The binder covered a mostly helical surface of a putative bacterial DNA/RNA-binding protein, where a strip of nonpolar side chains is bordered by acidic and polar residues. It was a 64-residue minibinder that laid two helices against this strip.

Target sequence: MVAHRKITTTDERGEEGPALHINSFGGLSISYHGAPISIVWESQKARILFCYLLISYDQWLHRDKLIEMIWPGCDLSSGAKNFKTTLSRLRKSFSGPRTVNPVLSLGEAIRLDYSVFSLDSSQFKYHASSGIKMLARGEISVARKYLETAQDLYSGPFLPEEPFDPYITAERNELEKLHASVLSSLEKVYQIEGNQDAVEAITLLKNVAGMAHQS

Starting binder: SEPMELSRRLERQAARRERSVRRAAARGSGDGSREEFRRQMEQVRSAYRLLARSRQYLEALAAQ

Computed backbone of the complex, before any changes:
């Protein structure tokens, strides 16, 4: 691939954003300008490596940490060889039309290329934390907008197709905790605004979320 | 499923609330009545938006 084109979209504020979007809530999928695209994973380990980069979306991860996560207890030589092959397969999985190399490398560290990919769980964390912060500052209208956007983004559990992976499960649990905080914060916002219709709606969502936890 | 059934019940409540607000506005007149109508309609719309935005989440829970 020899592409120098800018892959961006414009958000609600008129700012450009990445043209490729990763959905993690409710299952892993990728879209280009809102239209779904198909990724054919070259191996299951390549897919899992990609999922781990989503957990640390904006952070450089050293190769050795990823090796230990994917092949725990593997000796150093075998681990390095396996990782090289897996990373190559991950890159090859993104060789089709409307895709680009998904990773950046810096020495022995790699990271998802968030200049070309956006991620719903990262956007959710941003809007949730911003809304909670604004509510604490008494900025009720601003808080509501952030929190409602966070609720819109949270369309299901994080990567539910990986129910037994300890790293993905830990992230899923953290996102569930943050989502509970979003619902509680929205309840406070609607109560302050005197919006009893919205309070009833948010109470339903909290109850439904509680039933899913008990199961 | 219970999550979707509860969601539909609240949607019906919001719809009844919306119709009530509109009927009251049709009987009322003056600036105070129009301002109260706008306030009440924004409250109903906020509830609808919240439920509409939560639909995929509710569907995912119901599919469990």
């Amino acid at each position: 691939m020899v592409a120098h084109r800018k892959i961006t979209t414009t958000d609600e504020r008129g700012e450009e954003g990445p043209a490729l979007h990763i959905n993690s809530f409710g299952g892993l999928s990728i879209s280009y300008h809102g239209a779904p695209i198909s990724i054919v994973w070259e191996s299951q380990k390549a897919r899992i490596l990609f999922c781990y980069l989503l957990i640390s979306y904006d952070q450089w991860l050293h190769r050795d940490k990823l090796i230990e996560m994917i092949w725990p207890g593997c000796d150093l030589s075998s681990g390095a060889k396996n990782f090289k092959t897996t990373l190559s397969r991950l890159r090859k999985s993104f060789s089709g039309p409307r895709t680009v190399n998904p990773v950046l490398s810096l020495g022995e560290a790699i990271r998802l290329d968030y200049s070309v990919f956006s991620l719903d769980s990262s956007q959710f964390k941003y809007h949730a934390s911003s809304g909670i912060k604004m509510l604490a500052r008494g900025e009720i209208s601003v808080a509501r907008k952030y929190l409602e956007t966070a609720q819109d983004l949270y369309s299901g559990p994080f990567l539910p197709e990986e129910p037994f992976d300890p790293y993905i499960t830990a992230e899923r649990n953290e996102l569930e905790k943050l989502h509970a905080s979003v619902l509680s914060s929205l309840e406070k916002v609607y109560q302050i605004e005197g919006n009893q219709d919205a309070v009833e709606a948010i109470t339903l969502l909290k109850n439904v979320a509680g039933m899913a936890h008990q199961s | 499923s219970e999550p979707m059934e509860l969601s539909r019940r609240l949607e019906r409540q919001a719809a009844r609330r919306e119709r009530s607000v509109r009927r009251a506005a049709a009987r009322g007149s003056g600036d105070g009545s129009r301002e109260e109508f706008r306030r009440q309609m924004e409250q109903v719309r906020s509830a609808y938006r919240l439920l509409a935005r939560s639909r995929q989440y509710l569907e995912a829970l119901a599919a469990q």

All structures and binding effects described here were computed, and would need confirming at the bench. Each variant was made from the best design so far, the working design, and compared with it.

## Variant 1: E2P

One would expect the E2P variant to bind about as tightly as the starting design. Binder E2, at the beginning of the first helix, only grazed target M211, and proline made no lasting contact. Proline is usually tolerated in a helix's first turn, and there was little interaction to lose. The change was not kept.

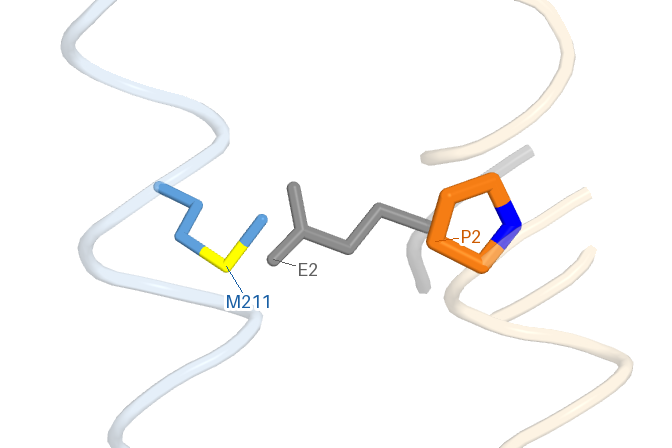
E2P near target M211, with the old side chain in gray, the new one in orange and target residues in blue. Dashes in these pictures mark polar contacts in a single prediction; the text follows the consensus of the predictions, so the two can differ.

## Variant 2: L10R

The L10R variant was predicted to bind the target far worse. Binder L10, in the first helix, had rested against target E200, A201 and L204; with arginine, no reliable binding arrangement emerged. Although E200 offered an opposite charge, the site probably needed leucine's nonpolar surface, and burying a guanidinium group is costly. Leucine stayed.

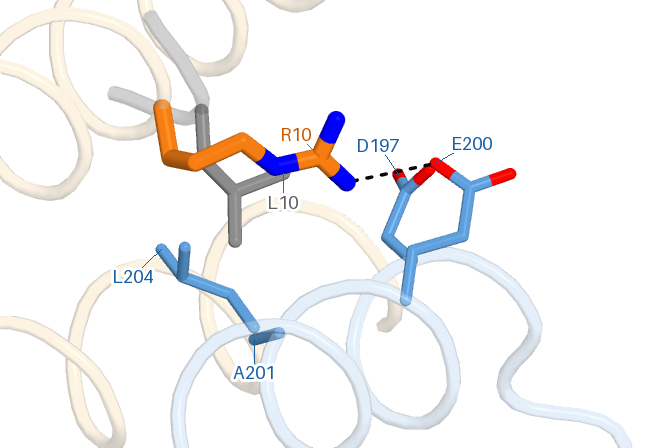
L10R with target D197, E200, A201 and L204.

## Variant 3: Q13M+L58V

Predicted binding after Q13M+L58V was weaker. In the binder's first helix, Q13 had only brushed target E200, while L58 in the second had lain against target L205. The variant could not be placed with confidence. Methionine gives up glutamine's hydrogen bonding, and valine has less reach and helix propensity than leucine, so either could have been responsible. Both were dropped.

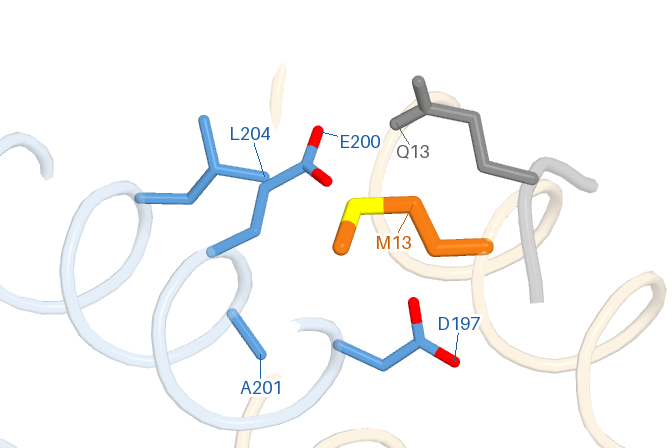
Q13M with target D197, E200, A201 and L204.

## Variant 4: R17K

Once R17K was made, the binder was expected to grip more loosely than the working design. R17, farther along the first helix, had leaned on target D197 and formed a salt bridge with it. Lysine kept the charge, yet its placement was uncertain. Arginine's longer reach and flat, hydrogen-bonding guanidinium may have suited the carboxylate better. Arginine was retained.

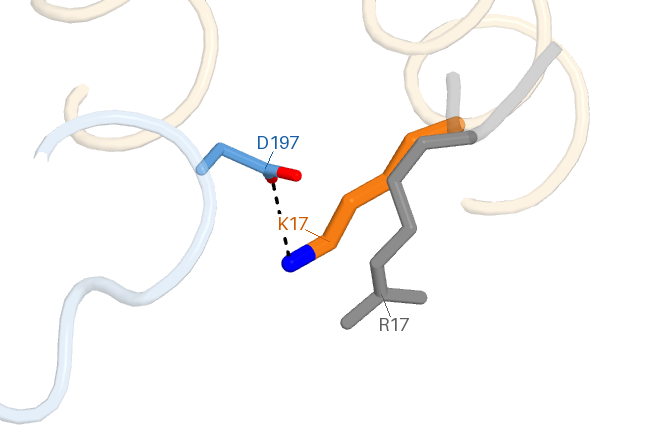
R17K beside target D197.

## Variant 5: L50F

With L50F introduced, binding was predicted to weaken. Binder L50, midway along the second helix, had nestled against target A201, I202 and L205. The phenylalanine variant gave no trustworthy complex. Both side chains are hydrophobic, so I would suspect shape, with a rigid ring fitting poorly where leucine had sat. The working design was unchanged.

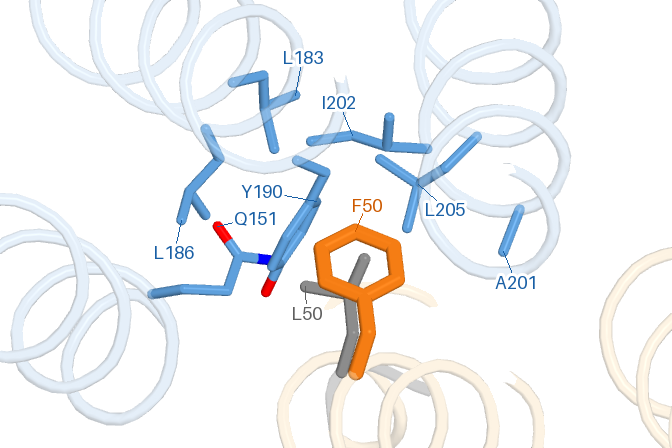
L50F among target residues including Y190, A201, I202 and L205.

## Variant 6: L6P+Q43K

When the binder carried L6P+Q43K, its computed affinity fell sharply. Binder L6 had covered target L204. Q43, in the second helix, had hydrogen-bonded to the backbone of target G194 and, through its own backbone, to N195, against which it also rested. The variant found no convincing position. Proline beyond the first turn probably disturbed the helix, but lysine may also have spoiled the polar contacts. Neither was kept.

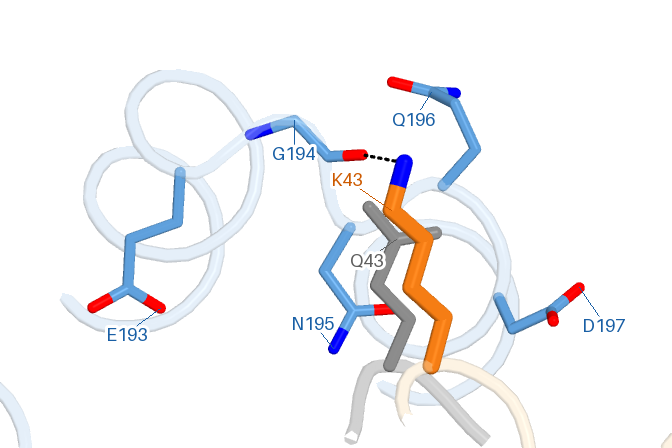
Q43K beside target residues E193 through D197.

## Variant 7: P3L+L6F

One would expect the P3L+L6F variant to bind more weakly than the working design. Near the start of the binder's first helix, P3 had contacted target V208 and L6 had contacted L204. No dependable pose remained. Both replacements were hydrophobic and faced a nonpolar surface, so the contacts did not explain the loss or single out either change. The pair was discarded.

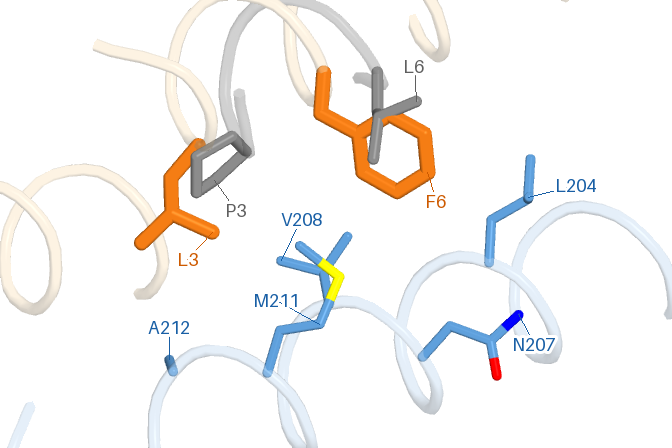
P3L+L6F with target L204, N207, V208, M211 and A212.

## Variant 8: L50M+R53E

The L50M+R53E variant bound far worse in the prediction. Binder R53, a turn beyond L50, had formed a salt bridge with target E148 and lain against D152. The variant's position was unresolved. Glutamate beside those acids would plausibly replace attraction with repulsion, although methionine may also have upset the fit against target A201, I202 and L205. Both changes were set aside.

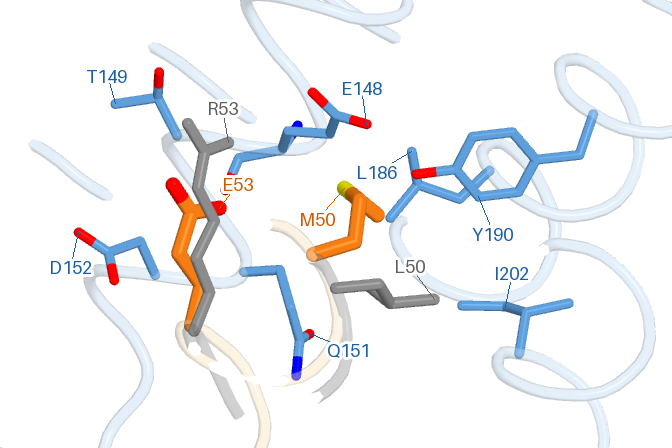
L50M+R53E, laid onto the earlier design's pose, with target residues including E148, D152, Y190 and I202.

## Variant 9: L50V+L61E

Modelled binding after L50V+L61E was much weaker. Valine shortened the binder side chain that had reached target A201, I202 and L205. Glutamate put a charge where L61, late in the second helix, had covered target V208 and A212. Either could have undermined the nonpolar packing, and without a credible complex their effects could not be separated. Both leucines stayed.

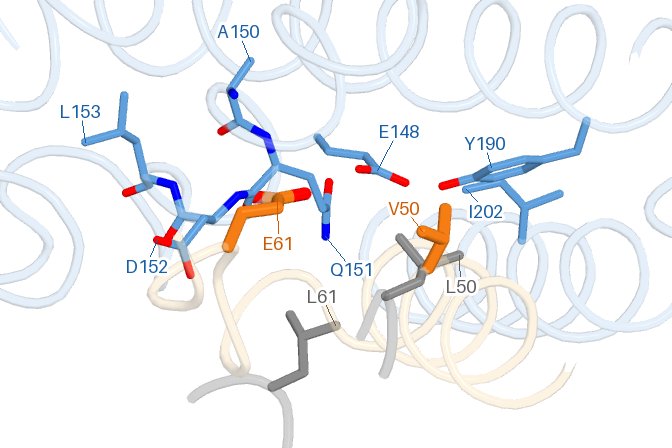
L50V+L61E, laid onto the earlier design's pose, with target residues including E148, Q151, Y190 and I202.

## Variant 10: E2G+L6M

Once E2G+L6M was made, the predicted grip was about as tight as the working design's. Glycine made no persistent contact where binder E2 had skimmed target M211. Methionine lay against target L204 as leucine had, suggesting that a flexible nonpolar chain could do the same job. Binder R17 lost its packing against target D197, at no evident net cost. Neither change was carried forward.

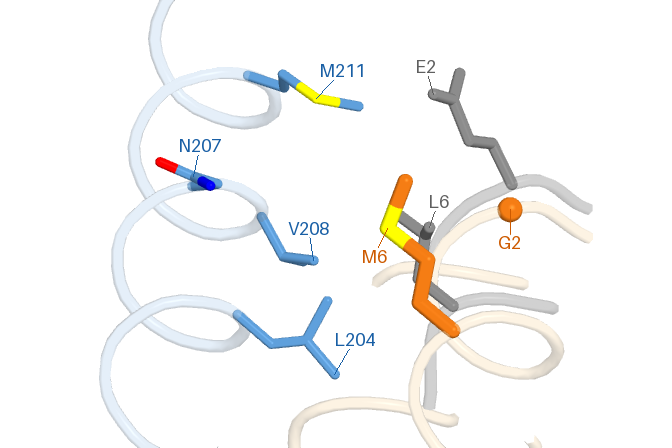
E2G+L6M with target L204, N207, V208 and M211.

## Variant 11: S46M+S54T

With S46M+S54T introduced, binding was predicted to improve greatly. Both positions lay in the binder's second helix. S46 had hardly reached target N195 and A198, whereas methionine packed against E148 and Y190. S54 had hydrogen-bonded to target Q151 and touched L205; threonine instead sat against L204 and V208.

The binder also shifted on the target. Its Q13 gained a hydrogen bond to target D197, and its R49 a salt bridge to D152, although its E42 came near the like-charged E148. Packing was lost between binder P3 and target V208, L10 and A201, and R17 and D197. Methionine's reach and threonine's extra methyl group probably favored this new seating, but neither was tested alone. This became the working design.

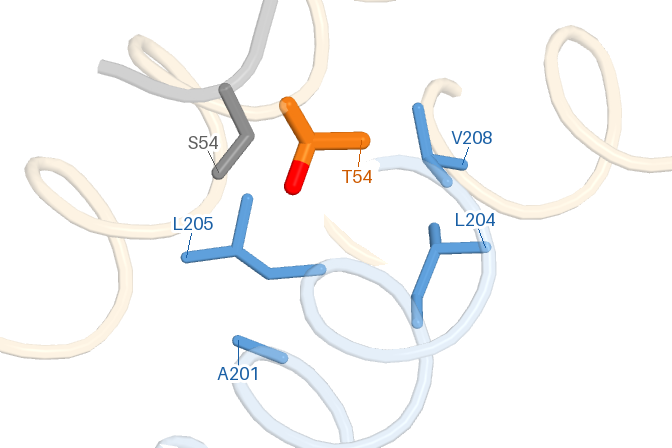
S54T with target A201, L204, L205 and V208, the old binder laid onto the new pose.

## Variant 12: A47V

When the binder carried A47V, its predicted affinity rose. Alanine in the second helix had touched target D197, and valine extended that contact to A198. The added methyl groups probably filled spare room against the target helix. The gain came even though binder R17 lost its salt bridge to D197 and L50 lost contact with A198. A47V joined S46M+S54T in the working design.

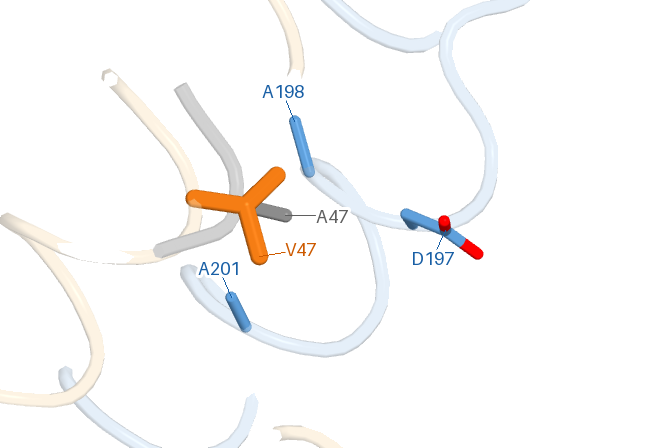
A47V with target D197, A198 and A201.

## Variant 13: L6Y

One would expect the L6Y variant to bind just about as tightly as the working design. Tyrosine rested on target L204 as leucine had, so an aromatic ring was acceptable here, at least in the shifted pose. Binder R17 regained its salt bridge with target D197, while Q43 lost its packing on N195. The change was not adopted.

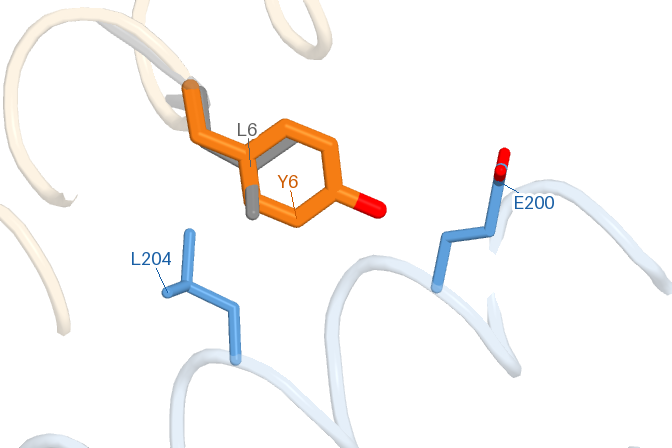
L6Y with target E200 and L204.

## Variant 14: P3H

The P3H variant was computed to bind about as well as the working design. Binder P3 now only skirted target L204, V208 and M211, whereas histidine packed against them. Binder Q43 again lost its packing on target N195. Extra contact at this end of the helix apparently brought no net benefit, and proline stayed.

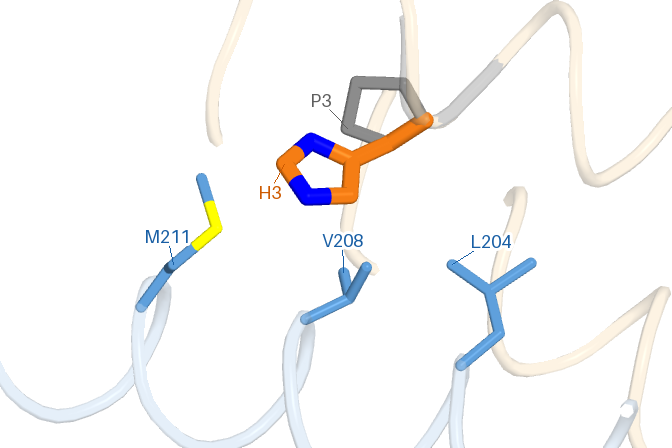
P3H with target L204, V208 and M211.

## Variant 15: Q64L

Predicted binding after Q64L was essentially the same. Q64, in the binder's C-terminal tail, had hydrogen-bonded to target S215, which leucine only brushed. A bond between two chain ends, probably mobile and exposed to water, may have been worth little. Glutamine was retained.

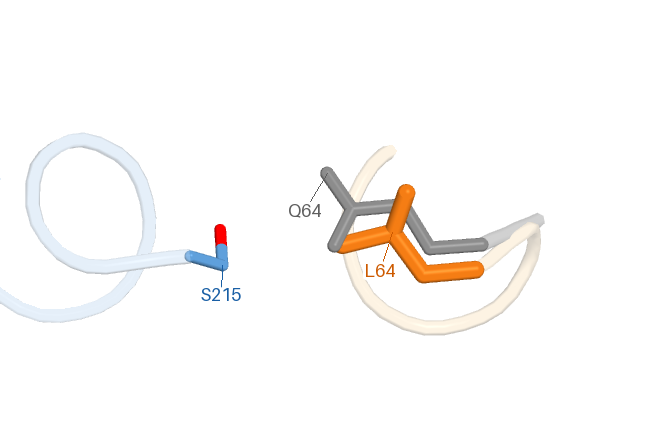
Q64L beside target S215.

## What this target wants

The best design overall was variant 12, carrying S46M+A47V+S54T. It had a confidently modelled interface and was predicted to bind far better than the starting design.

Final binder: SEPMELSRRLERQAARRERSVRRAAARGSGDGSREEFRRQMEQVRMVYRLLARTRQYLEALAAQ

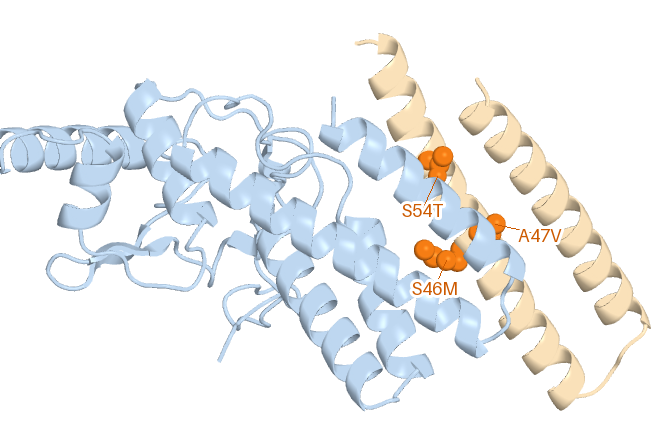
The final complex, with the target in pale blue, the binder in pale orange and side chains that differ from the start as orange spheres.

The predictions favored nonpolar coverage of the target helix running from D197 to A212. Binder L6 and L10 covered L204, V47 met D197 and A198, and L50 and L51 met A201. Farther along, T54, Y57 and L58 gathered around V208, and L61 reached M211 and A212. The gains came from modestly enlarging small residues in the second helix: methionine at 46 together with threonine at 54, then valine at 47. Leucine remained the preferred choice at 10 and 50.

Around that strip, the favored design met the target's acidic and polar border with arginines and glutamine. Binder R49 paired with D152, R53 hydrogen-bonded to the backbone of Q151, D152 and Y154, Q13 bonded to D197 and E200, and R17 to N195. Binder positions 2, 3 and 64 offered little to gain, and position 6 accepted methionine or tyrosine without benefit.

The predictions argued against arginine at 10, phenylalanine at 50 and, at least in the starting pose, lysine at 17. Proline at 6 and glutamate at 53 or 61 also looked worth avoiding, though each was seen only alongside another change.